The target is a Thoeris anti-defense Tad2 family protein from Bacillaceae.

Target sequence: MNIQEATKIALKEGKFIARTNFKDHAKIQPTNGIGGCILSMVDNSKEPRGGWQPSADDLIADDWTVIEGDYGKYTTAKIKGITIEL

Starting binder, an 84-residue minibinder: SNELNAAEQLAADRAVAFLKARDYDALRRFLYGRAGLDSLSPDDREEYKYNVNFLIFWAEQNPSDKSIRKAAEVMVIFARIIRQ

The two are predicted to dock like this:
């Protein structure tokens, strides 16, 4: 499906979108919030990152799909090598 | 140290109010002023901005008063760390 179709389903169902070539590794939550589209690893191995920006190829691609996911519990934040438990 | 001094406790109180109001523009202006953002290196500036945005996101996913307070406290602690 295209990005518009996938985004509408993901918003309605509280799910994520991904292109077929990265759906096993990364997931994107489309939001209307401050973080915009939120990129995270499917296994939640890294902190989610707001401000995911599509390439032109991403915008016109037809290999978008809706995937299950969550954020797990992130328990730390880190700056300048210093880690704080959340 | 993860402990906040009295001035930092007041700063965290203000950040909590901005988070609860979802006034993220005001929150960022307040915190970036505290961090001395304009005096930071480009890398440190981006690292602090990233952490503020991450903690806003984290608080939105964990919307308890305890979590909002924790996010606010960490934003203030990180402002101290990044300035050093």
């Amino acid at each position: 499906m295209n990005i518009q179709e996938a985004t509408k389903i993901a918003l309605k169902e509280g799910k994520f979108i991904a292109r077929t070539n990265f759906k096993d590794h990364a997931k994107i939550q489309p939001t209307n919030g401050i973080g915009g589209c939120i990129l995270s690893m499917v296994d939640n191995s890294k902190e989610p990152r707001g401000g995911w920006q599509p390439s032109a190829d991403d915008l016109i691609a037809d290999d978008w799909t809706v995937i299950e996911g969550d954020y797990g519990k992130y328990t730390t934040a880190k700056i300048k090598g210093i880690t704080i438990e959340l | 140290s993860n402990e906040l001094n009295a001035a930092e406790q007041l700063a965290a109180d203000r950040a909590v109010a901005f988070l609860k109001a979802r006034d993220y523009d005001a929150l960022r202006r307040f915190l970036y002023g505290r961090a001395g953002l304009d005096s930071l290196s480009p890398d440190d500036r981006e690292e602090y901005k990233y952490n503020v945005n991450f903690l806003i996101f984290w608080a939105e996913q964990n919307p308890s008063d305890k979590s909002i307070r924790k996010a606010a406290e960490v934003m203030v602690i990180f402002a101290r760390i990044i300035r050093q």

No experiment stands behind these structures or outcomes; all are computed predictions.

## Trial 1: Y50N and F78D

Grafting Y50N and F78D onto the starting design, our first incumbent, loosens its predicted grip. In the incumbent, Y50 hydrogen-bonds to target E47 and rests against target R49, while F78 lies on target A77, K78, I79 and I84. The variant has no reliable pose. Putting a charge on that largely hydrophobic patch is probably costly, though either replacement could be responsible.

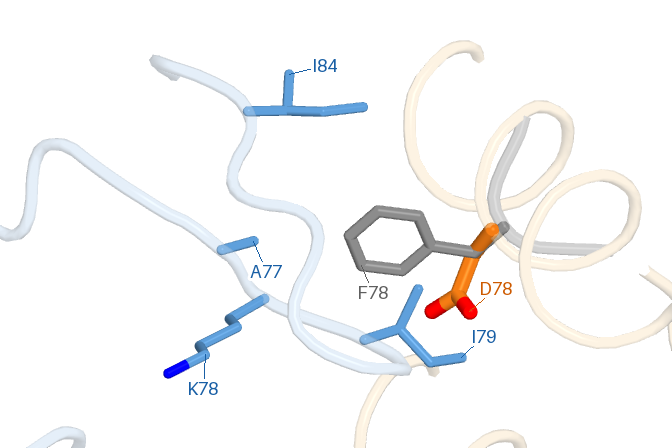
Binder F78D, overlaid on the earlier pose beside target A77, K78, I79 and I84, with the old side chain gray, the new one orange and the target blue. Dashes in these pictures mark polar contacts in a single prediction; the description keeps to bonds found in a majority of the models.

## Trial 2: I81N

Predicted binding after I81N is worse than the incumbent's. Binder I81 sits against target I79, K80 and I82, and with asparagine the model cannot place the binder confidently. A polar amide is likely a poor partner for two isoleucines.

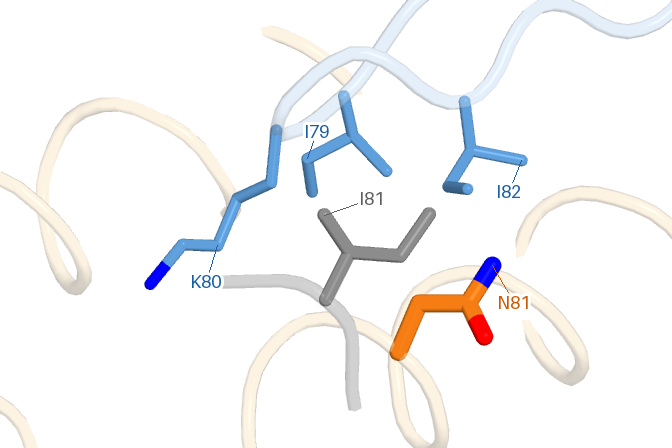
Binder I81N with target I79, K80 and I82.

## Trial 3: Y24F and Y50F

The Y24F, Y50F variant is predicted to preserve affinity. Binder position 24 loses its contact with target I34. F50 gives up the hydrogen bond to target E47 but lies along target P48, R49 and G50. Both hydroxyls seem dispensable, at least together, and the incumbent stays.

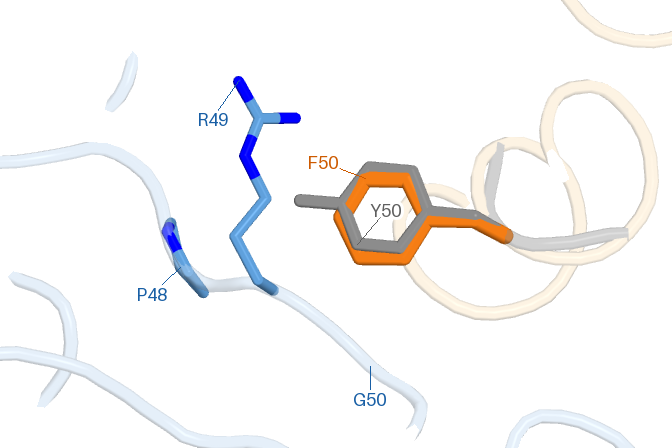
Binder Y50F near target P48, R49 and G50, with the old binder overlaid on the new pose.

## Trial 4: F78R

For F78R, the computed verdict is detrimental. Arginine replaces the binder's ring on target A77, K78, I79 and I84, and no dependable pose emerges. This time the replacement is isolated. With charges of both signs now appearing in weaker variants, position 78 seems to need a hydrophobic side chain.

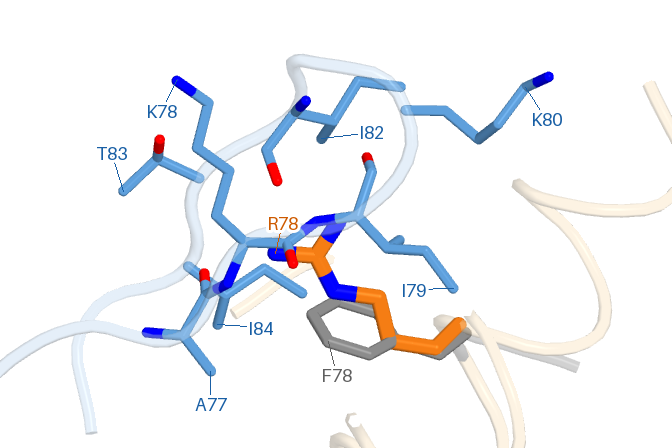
Binder F78R, overlaid on the earlier pose, with target A77 to K80 and I82 to I84.

## Trial 5: L55M

Against the target, the L55M variant is predicted to perform worse than the incumbent. Binder L55 touches the target's last residue, L86, whereas the methionine variant cannot be placed with confidence. Both side chains are hydrophobic, so leucine's branched shape may matter, but the contacts do not settle it.

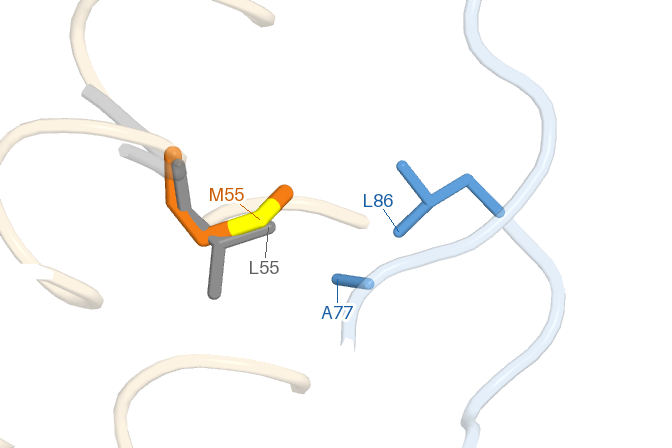
Binder L55M with target A77 and L86.

## Trial 6: N5S and Y24L

Together, N5S and Y24L are predicted to enhance affinity greatly. Binder position 5 makes no lasting contact before or after. Y24 leans on target I34, while the smaller L24 only grazes target I34, G35 and G51.

The gains lie elsewhere: binder R22 and R28 now hydrogen-bond to the backbone of target N32 and G50, respectively, although a few packing contacts disappear. Removing the ring may let these target loops settle against the binder, but neither replacement is tested alone. Both carry forward in the new incumbent.

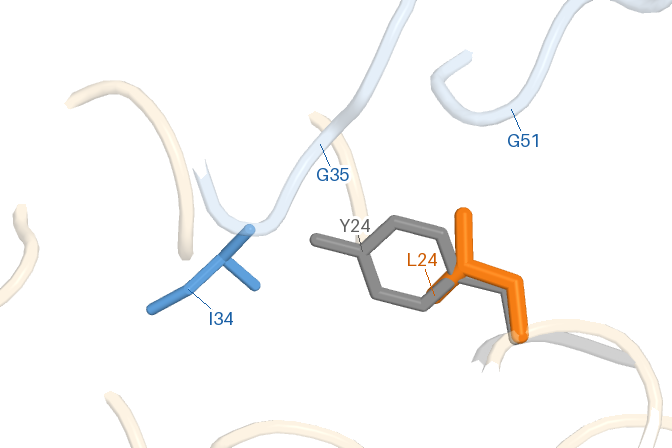
Binder Y24L near target I34, G35 and G51, with the old binder overlaid on the new pose.

## Trial 7: R28H and E47V

Adding R28H and E47V sharply loosens the predicted grip. In the incumbent, R28 hydrogen-bonds to the backbone of target G50 and G51, and binder E47 lies on target I79 while bonding to the backbone of target K80. The variant's pose is uncertain. Histidine lacks arginine's reach and valine's side chain cannot hydrogen-bond, so either could contribute.

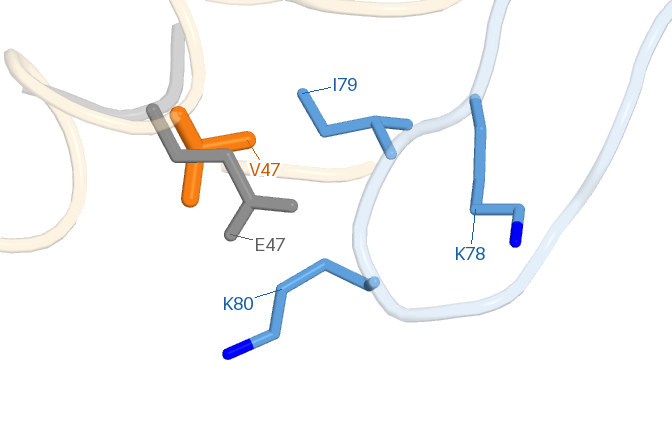
Binder E47V, overlaid on the earlier pose, with target K78, I79 and K80.

## Trial 8: F57Y

Modelled binding after F57Y is far worse than the incumbent's. Binder F57 nestles among target I38, P48, R49, Y71 and Y74; tyrosine keeps only I38 and Y74. Backbone hydrogen bonds from binder R22 and R28 vanish too. The pocket apparently accommodates the added hydroxyl poorly, and the disturbance spreads.

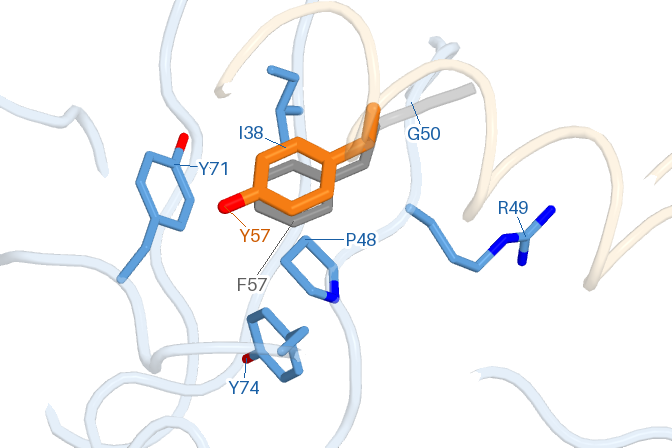
Binder F57Y among target I38, P48, R49, G50, Y71 and Y74.

## Trial 9: E47Y

E47Y is predicted to lower affinity substantially. The binder's tyrosine only brushes target I79 and loses glutamate's hydrogen bond to the backbone of target K80. Binder Y50 also loses its bond to the target's own E47. As the earlier valine variant hints, this position seems to favor a flexible carboxylate that can accept a backbone hydrogen bond.

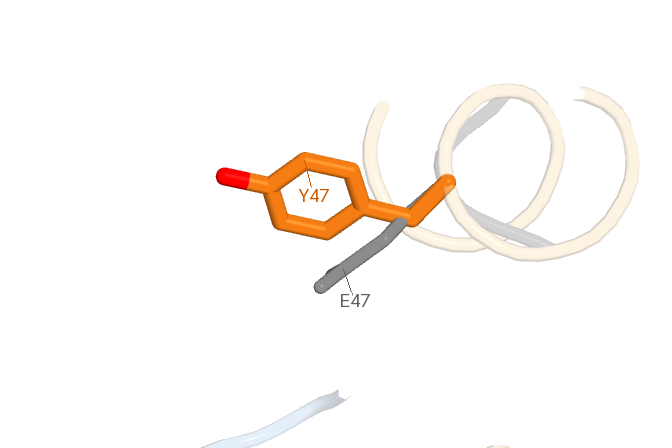
Binder E47Y, with the old binder overlaid on the new pose.

## Trial 10: L19F

For L19F, the computed verdict is inconsequential. Leucine and phenylalanine both touch target I34. Binder L24 and I56 gain contact with that residue, while binder R28 loses its bonds to the backbone of target G50 and G51. These shifts may offset each other, and the incumbent keeps L19.

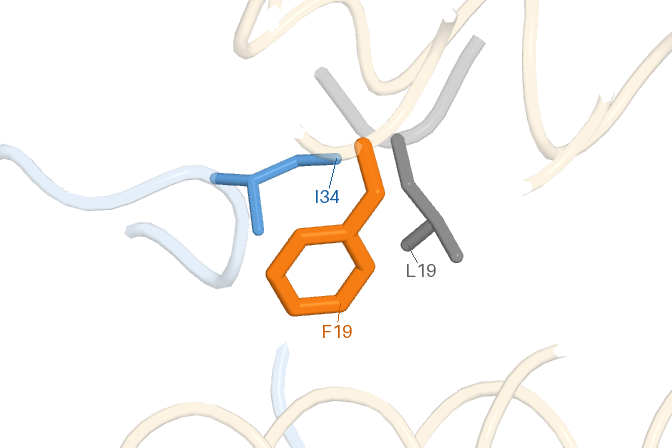
Binder L19F with target I34.

## Trial 11: R22F and R28T

The R22F, R28T variant is predicted to perform far worse than the incumbent. It removes the binder arginines that bond to the backbone of target N32, G50 and G51, and no trustworthy pose remains. Losing both long hydrogen-bond donors plausibly releases both target loops, though their shares cannot be separated.

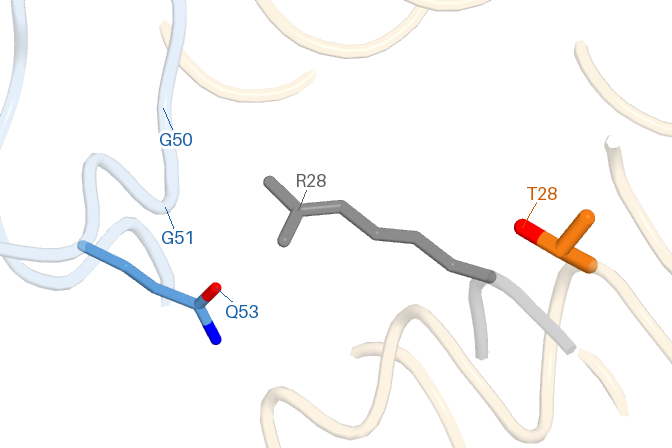
Binder R28T, overlaid on the earlier pose, with target G50, G51 and Q53.

## Trial 12: L24Y and S67G

L24Y with S67G is predicted to reduce affinity greatly. The restored tyrosine only skims target I34, and binder position 67 has no stable contact either way. The hydrogen bonds that binder R22 and R28 gained in trial 6 disappear. That supports a role for leucine at 24, but glycine could also destabilize the binder's fourth helix.

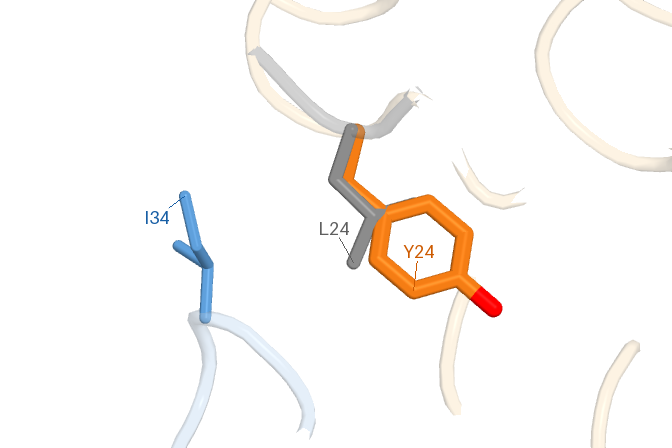
Binder L24Y near target I34, with the old binder overlaid on the new pose.

## Trial 13: E60D

Grafting E60D onto the incumbent improves its predicted grip. Both acids hydrogen-bond to the backbone of target I34 and G35, but packing shifts from target G33, G35 and I38 to I34 and G35. The shorter side chain may hold the same bonds with less flexibility to surrender. D60 joins the incumbent.

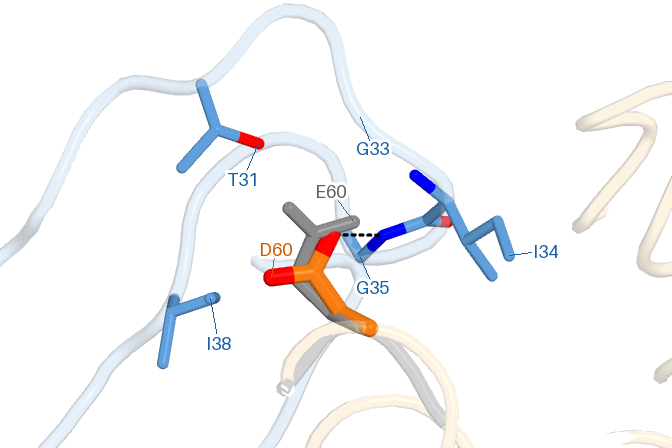
Binder E60D with target T31, G33, I34, G35 and I38.

## Trial 14: N51A and N53D

Predicted binding after N51A and N53D is better than the incumbent's. Binder A51 gives up asparagine's hydrogen bond to the backbone of target K78 and just grazes target I79. Binder D53 retains the packing on target R49 and the main-chain bond to target G50, and adds a salt bridge to R49. Binder E46 now pairs with that arginine as well.

Charge complementarity is a plausible explanation, but neither replacement is isolated. Both carry forward.

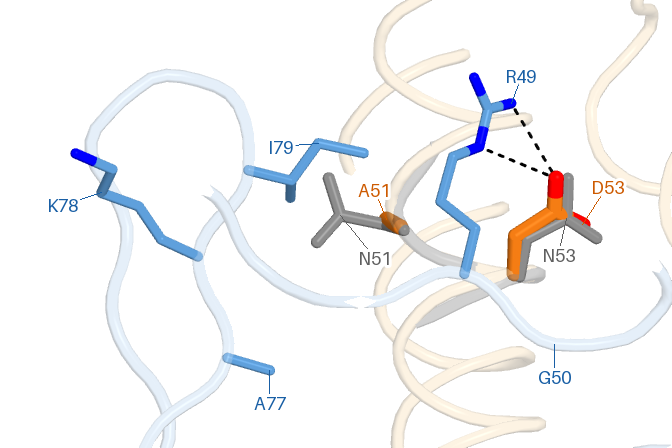
Binder N53D and N51A with target R49, G50, A77, K78 and I79.

## Trial 15: R22S and D60E

The R22S, D60E variant is predicted to preserve affinity. Binder S22 bonds to the backbone of target I34, replacing arginine's bonds to target N32 and G33. Binder E60 keeps its bonds to target I34 and G35 and extends to target T31 and G33. Aspartate's earlier advantage may therefore depend on its neighbors, or be offset here by the serine. The incumbent is unchanged.

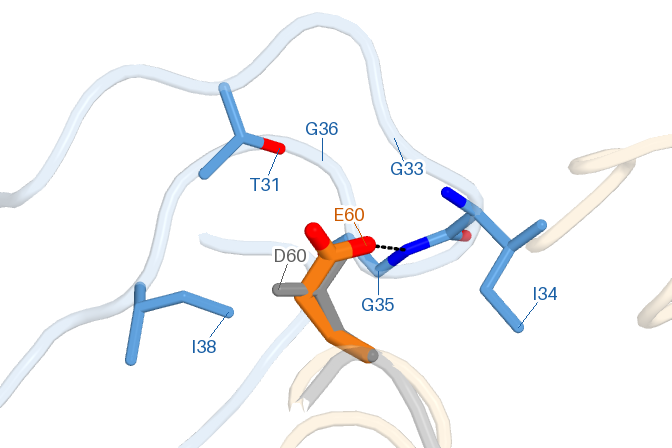
Binder D60E with target T31, G33 to G36 and I38.

## Trial 16: A59R

For A59R, the computed verdict is strongly detrimental. Binder A59 makes only glancing contact with target I34, yet arginine leaves the model without a convincing pose. A long, charged side chain probably crowds this loop or the binder's own packing.

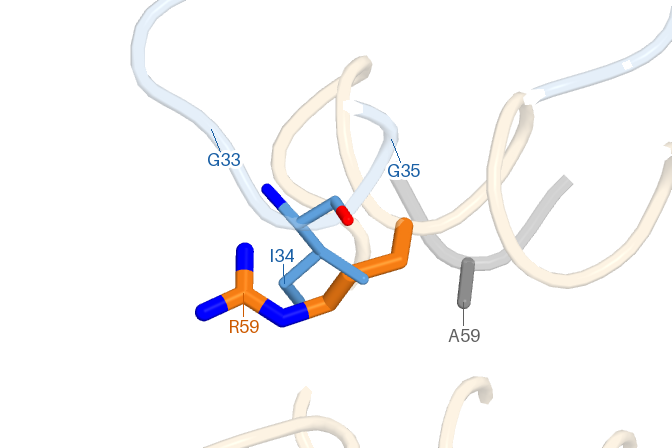
Binder A59R, overlaid on the earlier pose, with target G33, I34 and G35.

## What the target wants

The best design comes from trial 14 and carries N5S, Y24L, N51A, N53D and E60D. It is predicted to bind far better than the start, with a confidently modelled interface.

Final sequence: SNELSAAEQLAADRAVAFLKARDLDALRRFLYGRAGLDSLSPDDREEYKYAVDFLIFWADQNPSDKSIRKAAEVMVIFARIIRQ

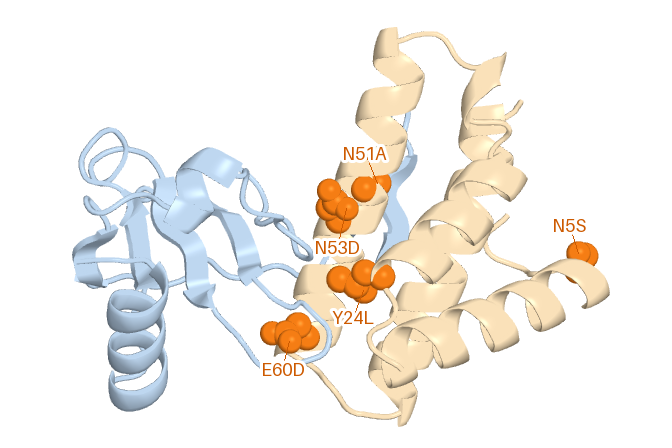
The final complex, with the target pale blue, the binder pale orange and side chains that differ from the start as orange spheres.

The predictions favor a hydrophobic center. Binder F78 and I81 cover the target's I79 to I84 stretch, L55 meets target L86, and F57 fits among target I38, P48, Y71 and Y74. Binder F54 and W58 also contact target L86, though neither is varied.

Around that center, the predictions favor polar side chains that reach the target's backbone: binder E47 to target K80, an acid at binder 60 to target I34 and G35, and a hydrogen-bond donor at binder 22 to the same loop. Binder R28 bonds to target G50 and G51, although its individual worth is untested. The best design also places acids at 46 and 53 beside target R49, and leucine at 24.

On the binder, the predictions argue against charge at 78, a polar residue at 81, bulk and charge at 59, and tyrosine at 47. Even conservative replacements deserve caution, since methionine at 55 and a single added hydroxyl at 57 each weaken modelled binding.